An aspartate on one helix of the target, a DUF3658 domain-containing protein from Bacillaceae, sat where the starting nanobody's CDR2 and CDR3 loops converged. Around it lay other acidic side chains, aromatic rings and lysines. All structures and binding outcomes here came from computed models of the complex, not from measurements.

Target sequence: MIEEELQTIYKYSQENKQILSDIERKHFEKEWLDLSNNFGTLRIWENGEIKVVAENYYDDFIIEKAKKLIGKKKGFLMCARLVGEVYGHILQYIGDSFLEYRVRKLIEKGIFEYKGSLEAMRYYSIKFK

Starting nanobody: EVQLLESGGGLVQAGDSLRLSCAASGRTFDITTVGWFRQAPGKEREFVAAIRWISGNTYYADSVKGRFTISRDNAKNTVYLQMNSLKPEDTAIYYCAAELKYDLPIPIRPSEYDYWGQGTQVTVSS

This is the structural model for those sequences.
Amino acid sequence: MIEEELQTIYKYSQENKQILSDIERKHFEKEWLDLSNNFGTLRIWENGEIKVVAENYYDDFIIEKAKKLIGKKKGFLMCARLVGEVYGHILQYIGDSFLEYRVRKLIEKGIFEYKGSLEAMRYYSIKFK
Amino acid sequence: EVQLLESGGGLVQAGDSLRLSCAASGRTFDITTVGWFRQAPGKEREFVAAIRWISGNTYYADSVKGRFTISRDNAKNTVYLQMNSLKPEDTAIYYCAAELKYDLPIPIRPSEYDYWGQGTQVTVSS
Repeated sequence: MIEEELQTIYKYSQENKQILSDIERKHFEKEWLDLSNNFGTLRIWENGEIKVVAENYYDDFIIEKAKKLIGKKKGFLMCARLVGEVYGHILQYIGDSFLEYRVRKLIEKGIFEYKGSLEAMRYYSIKFK
Repeated sequence: EVQLLESGGGLVQAGDSLRLSCAASGRTFDITTVGWFRQAPGKEREFVAAIRWISGNTYYADSVKGRFTISRDNAKNTVYLQMNSLKPEDTAIYYCAAELKYDLPIPIRPSEYDYWGQGTQVTVSS
């Protein structure tokens, strides 16, 4: 039922092609991401269509941005800095909390290690393991 | 600049297995994706499988799903293609290729890869 409701809202947004207000846009983005997280998939806009992808779809993008920011020095990078860099380069309505969720999954997978507190993204840093 | 060296090809019978290796050297830190392609006589080079260099995420052509497995040994900068249940239709020169730029989704066209190995022949007799 919730998924059906979100698909209806999304279809309405497509059919009306008018610029949604910033508040409406952020509201639909949040509900879309919440539904995607519940089913282990991510829904994105591509070429005017909804496309269903695995929730790890942007993991390699996150990794490549971390490579660029850390460079060959192999130092620690604040999680908030990484998430901000990724968020600023994605042309999708994907929120900071989803991106941090994926960073934590990359830590679990052993791609990153961390130092600091996992309470919030500004309290810990990552580097390549 | 990246150098890629394939090995492990040979002549086998249908149903056999082979493991191909692709050893990478040079600017390996900059590699984003390694892919395997193959080219049968008179045909265009076709995508087989690819792996993201760091995450290990994989993608396969439909014709090889369930039979081939791509993997990476991080310590050796080497990518493997385990080919099981080989068929005569798998006969081809197999090429390893590397991409240094990042593409989304994972690249499946030869033109998207920057560096290529020399190829290794796989021949599957019936």

Residues are numbered sequentially along each chain, not by an antibody scheme. That aspartate, target Asp60, met binder Arg52, Ser55 and Asn57 from CDR2 and Tyr102 from CDR3, while CDR1 reached target Glu64, Lys67 and Lys72. Each variant was compared with the parent sequence, meaning the best design up to that point.

## Lysine at 102

Predicted affinity fell with p.Tyr102Lys. The binder's tyrosine had rested against target Asp60, Phe61 and Glu64 and hydrogen-bonded to the Phe61 backbone. Lysine might seem a natural partner for those acids, but this variant could not be placed reliably on the target, perhaps because the ring's packing was lost.

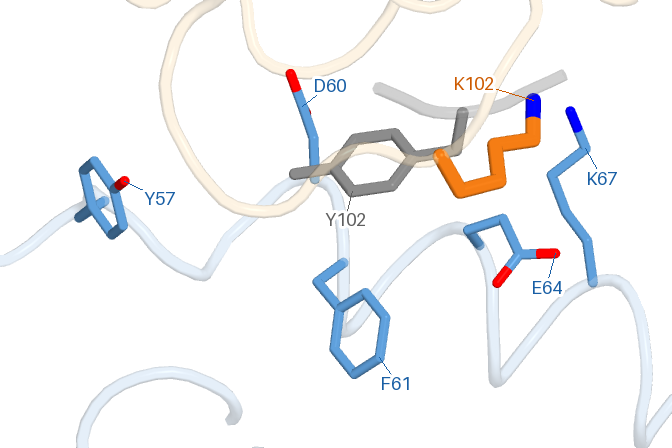
The p.Tyr102Lys mutation, with the old side chain in gray, the new one in orange, and target Tyr57, Asp60, Phe61, Glu64 and Lys67 in blue. The close-ups each come from a single predicted structure, whose polar contacts are dashed; the text follows the consensus of the predictions, so the two can differ.

## Arginine at 102

The p.Tyr102Arg mutation was also expected to reduce affinity. Arginine's flat, charged tip can both stack on rings and pair with acids, yet the binding geometry was uncertain. Positive charge apparently could not replace tyrosine's fit beside target Phe61.

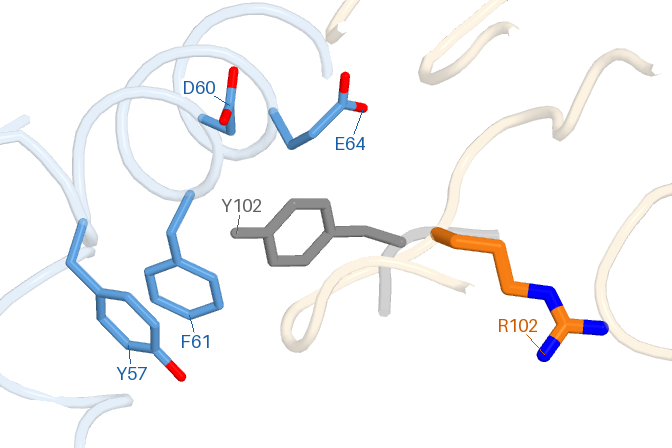
The p.Tyr102Arg mutation beside target Tyr57, Asp60, Phe61 and Glu64.

## Aspartate at 52

With p.Arg52Asp, the modelled interface deteriorated. The CDR2 arginine had lain against target Asp60 and formed a salt bridge with it. No dependable arrangement emerged for the variant, plausibly because attraction had given way to like charges facing each other.

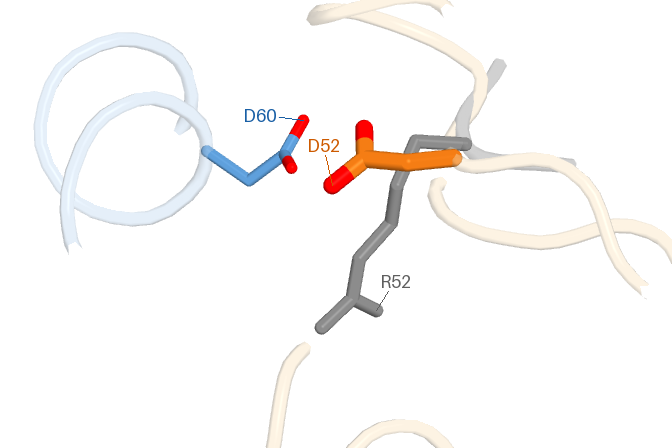
The p.Arg52Asp variant laid onto the parent's pose, with target Asp60.

## Histidine at 52

Predicted affinity fell after p.Arg52His as well, and the nanobody's placement was unclear. Histidine is shorter than arginine and mostly uncharged at neutral pH, so it probably could not sustain the salt bridge to target Asp60.

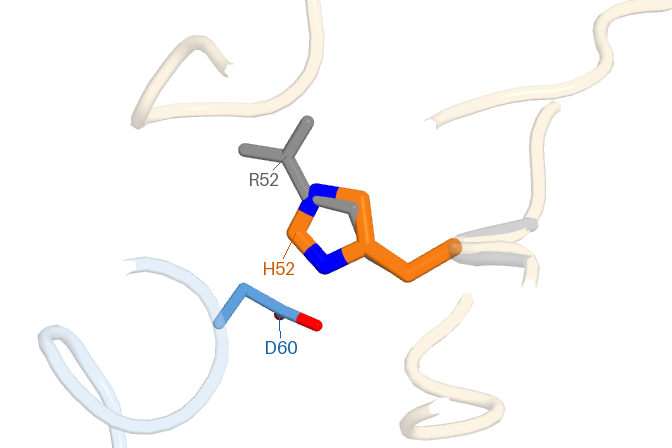
The p.Arg52His variant superimposed on the parent's pose near target Asp60.

## Tryptophan at 104

The p.Leu104Trp mutation was expected to reduce affinity. This CDR3 leucine had nestled against target Tyr57 and Tyr58. Tryptophan's rigid double ring may have been too bulky there, although the model was too uncertain to establish a clash.

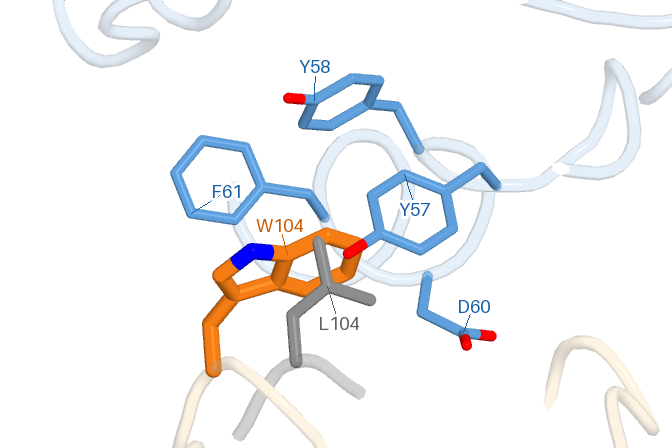
The p.Leu104Trp mutation with target Tyr57, Tyr58, Asp60 and Phe61.

## Aspartate at 102

The modelled interface deteriorated with p.Tyr102Asp, leaving no well-defined binding mode. Aspartate offered little surface to lay against target Phe61, and its charge was likely unwelcome near target Asp60 and Glu64.

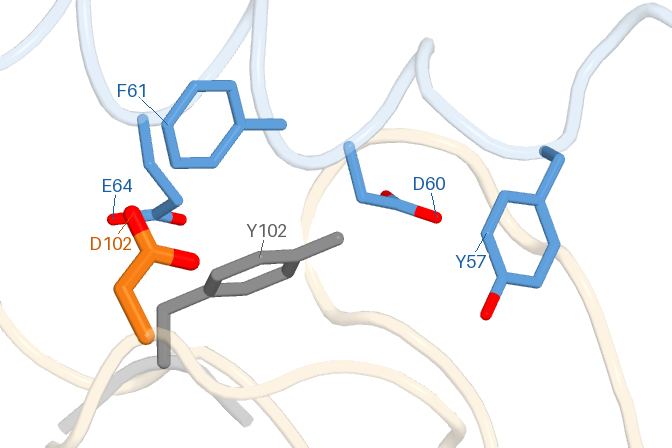
The p.Tyr102Asp variant laid onto the parent's pose, with target Tyr57, Asp60, Phe61 and Glu64.

## Positions 52, 55 and 105

For p.Arg52Trp + p.Ser55Thr + p.Pro105Val, predicted affinity fell. Binder Arg52 and Ser55 had held target Asp60 through a salt bridge and a hydrogen bond, whereas Pro105 only grazed target Tyr57. The new contacts could not be trusted. Losing the arginine was a reasonable suspect, given the earlier variants, but the three effects could not be separated.

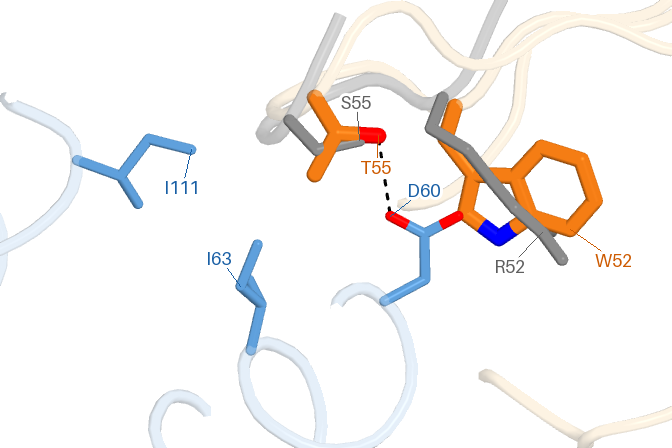
The p.Arg52Trp and p.Ser55Thr mutations with target Asp60, Ile63 and Ile111.

## Glutamate at 105

Predicted affinity rose with p.Pro105Glu. Where the CDR3 proline had merely brushed target Tyr57, glutamate hydrogen-bonded to it and formed a salt bridge with target Lys51. It also came near the like charge of target Glu46, apparently at a tolerable cost. This variant became the parent sequence.

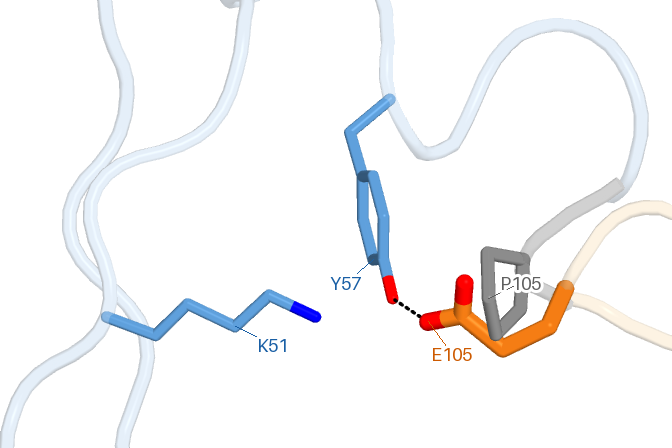
The p.Pro105Glu mutation beside target Lys51 and Tyr57.

## Aspartate at 105

The p.Glu105Asp mutation left predicted affinity about the same. The shorter acid lost both the salt bridge to target Lys51 and the hydrogen bond to target Tyr57, while staying near target Glu46. Those bonds therefore did not readily explain the previous gain, which may have come from general negative charge or from removing proline. The parent sequence kept Glu105.

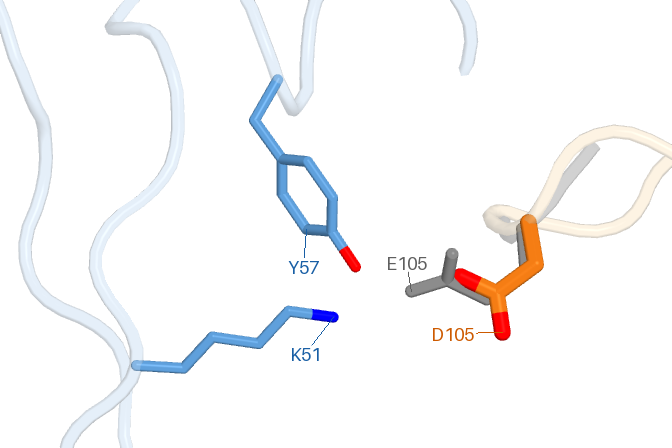
The p.Glu105Asp mutation beside target Lys51 and Tyr57.

## Valine at 55

With p.Ser55Val, the modelled interface deteriorated sharply. The CDR2 serine had hydrogen-bonded to target Asp60, and the variant had no convincing fit. Valine lacks a hydroxyl and adds branched, nonpolar bulk, probably a poor neighbour for a charged carboxylate.

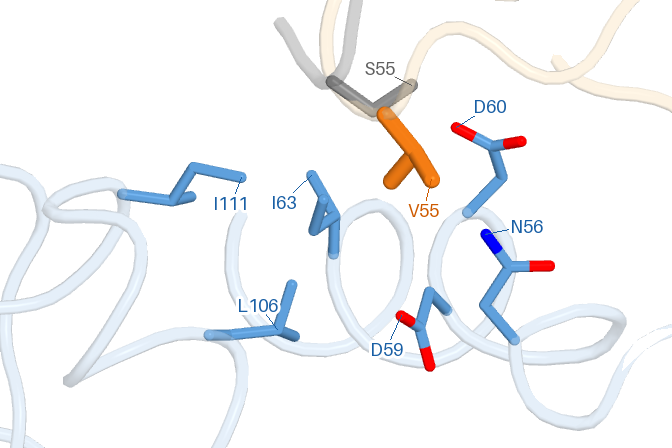
The p.Ser55Val mutation among target Asn56, Asp59, Asp60, Ile63, Leu106 and Ile111.

## Positions 29, 32 and 102

Together, p.Phe29Tyr + p.Thr32Ile + p.Tyr102Trp were expected to reduce affinity. Binder Phe29 had leaned on target Lys67, Thr32 on target Glu64, and Tyr102 on the helix around target Phe61. Every replacement was larger, so crowding was possible, but the complex was poorly defined and no single mutation could be blamed.

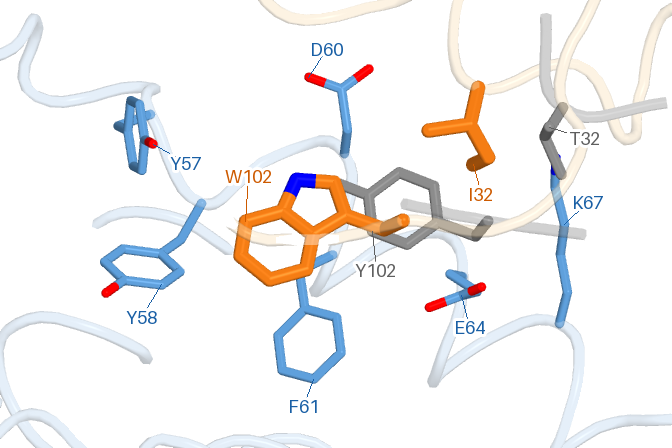
The p.Thr32Ile and p.Tyr102Trp mutations with target residues including Asp60, Phe61, Glu64 and Lys67.

## Tryptophan at 29

The modelled interface improved with p.Phe29Trp. This CDR1 position kept its backbone hydrogen bond and packing with target Lys67, and now also reached target Lys72 and Phe128. The broader ring likely made better use of a surface formed by lysine hydrocarbon stems and an aromatic neighbour. Trp29 joined Glu105 in the parent sequence.

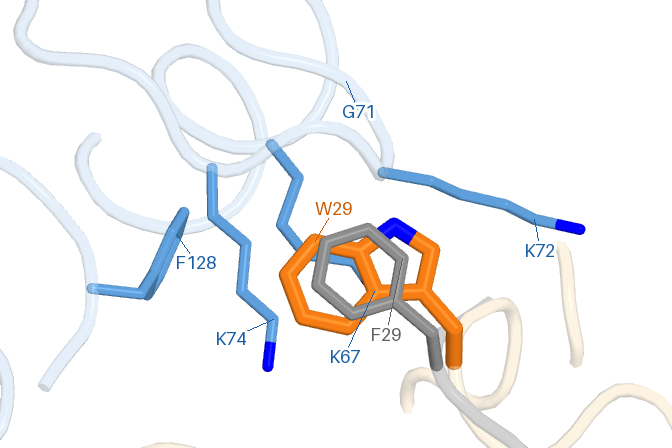
The p.Phe29Trp mutation with target Lys67, Gly71, Lys72, Lys74 and Phe128.

## Positions 57, 59 and 102

With p.Asn57Tyr + p.Tyr59Asn + p.Tyr102Met, predicted affinity rose substantially. Binder Asn57 had hydrogen-bonded to target Asp60; its replacement instead spread across target Asn56, Asp59 and Lys109 and hydrogen-bonded to Asp59. Binder position 59 went from a glancing touch on target Asp60 to no persistent contact.

Binder Met102 still lay against target Asp60 and Glu64 but gave up tyrosine's packing and hydrogen bond with Phe61. Meanwhile, binder Leu104 gained contact with target Phe61, and binder Glu105 settled against target Tyr57. A wider CDR2 footprint and a repacked CDR3 may both have helped, though no mutation was tested alone. All three entered the parent sequence.

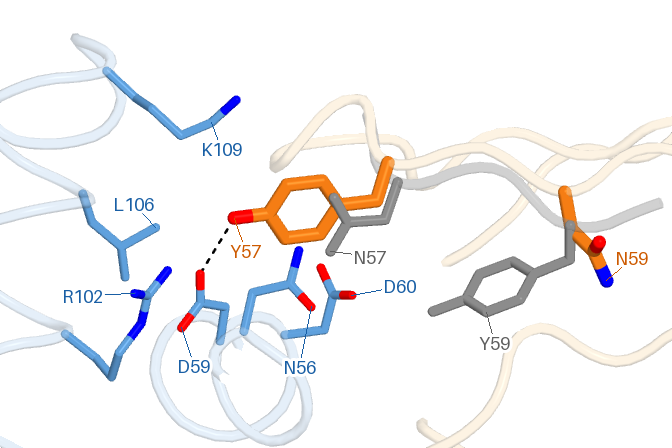
The p.Asn57Tyr and p.Tyr59Asn mutations with target Asn56, Asp59, Asp60, Arg102, Leu106 and Lys109.

## Histidine at 103

Predicted affinity held roughly steady with p.Asp103His. Neither side chain at this CDR3 position made lasting contact with the target, which probably explained the indifference. The parent sequence retained Asp103.

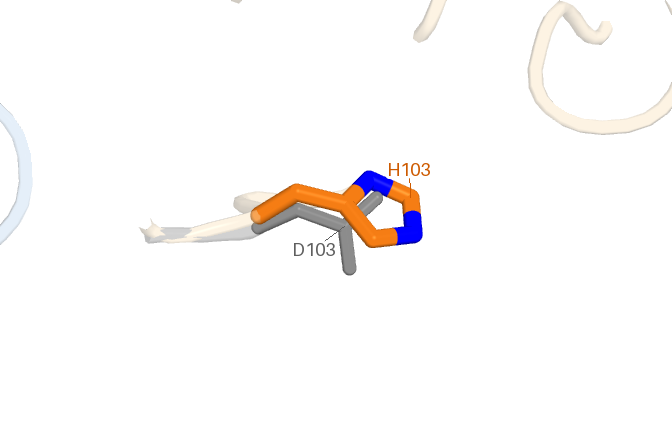
The p.Asp103His mutation, with no target residue close enough to be drawn.

## Glycine at 30

The p.Asp30Gly mutation was expected to reduce affinity greatly, and the nanobody no longer had a clear placement. Binder Asp30 had only skimmed target Lys67, so its contacts did not explain so large a loss. Glycine's flexibility may have unsettled CDR1 next to Trp29.

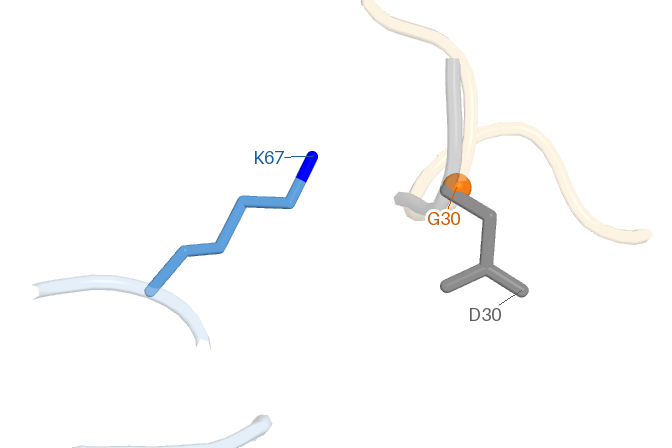
The p.Asp30Gly variant laid onto the parent's pose, with target Lys67.

## Positions 31, 54 and 55

After p.Ile31Val + p.Ile54Asn + p.Ser55Gly, predicted affinity fell steeply. Binder Ile31 had made only faint contact with target Lys67, but Ile54 had sat against target Ile63 and Phe128, and Ser55 had hydrogen-bonded to target Asp60. The variant yielded no reliable complex. Making a hydrophobic contact polar while removing the hydroxyl could account for this, although each mutation's share remained unknown.

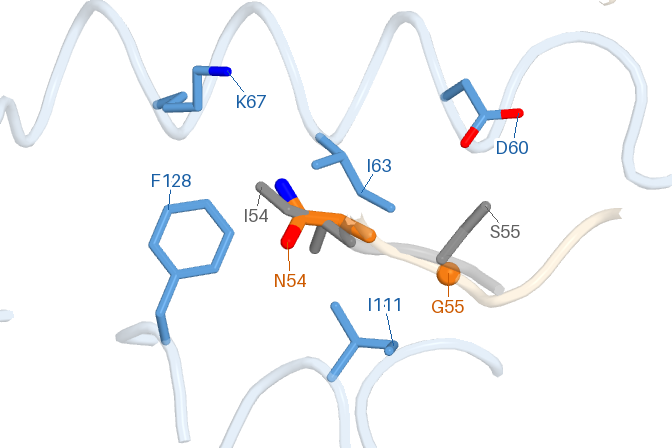
The p.Ile54Asn and p.Ser55Gly mutations laid onto the parent's pose, with target Asp60, Ile63, Lys67, Ile111 and Phe128.

## What the predictions favored

The best design carried p.Phe29Trp + p.Asn57Tyr + p.Tyr59Asn + p.Tyr102Met + p.Pro105Glu. Its interface was modelled with confidence, and its predicted affinity was far above that of the starting nanobody.

Final sequence: EVQLLESGGGLVQAGDSLRLSCAASGRTWDITTVGWFRQAPGKEREFVAAIRWISGYTNYADSVKGRFTISRDNAKNTVYLQMNSLKPEDTAIYYCAAELKMDLEIPIRPSEYDYWGQGTQVTVSS

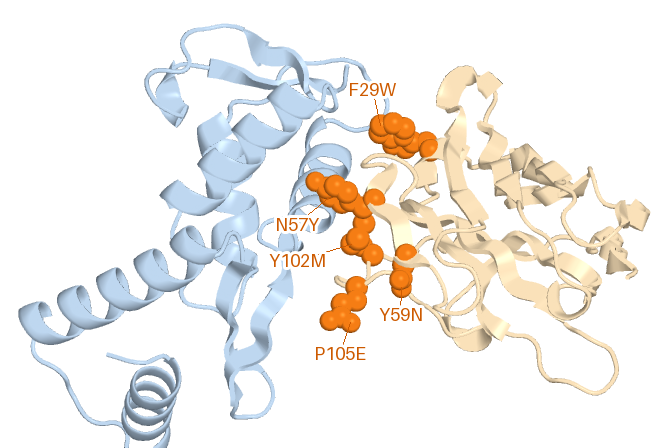
The whole final complex, with the target in pale blue, the binder in pale orange and side chains that differ from the start as orange spheres.

At the centre of the site, the predictions favored meeting target Asp60 with a long, positive side chain at binder position 52 and a small hydrogen-bond donor at 55. Around that core, they favored broad packing: binder Trp29 on target Lys67, Lys72 and Phe128, hydrophobic Ile54 on target Ile63 and Phe128, and a moderately sized Leu104 on target Tyr57, Tyr58 and Phe61. Binder Tyr57, reaching target Asp59, and an uncharged Met102 were favored as a set with Asn59. Either acid served at binder position 105.

The binder changes to avoid, according to these models, were a charge of either sign at 102, replacement of Arg52, valine at 55, tryptophan at 104 and glycine at 30. Even on this acid-rich surface, the predictions favored charge only in particular places, with hydrogen bonds and well-fitted packing carrying the rest.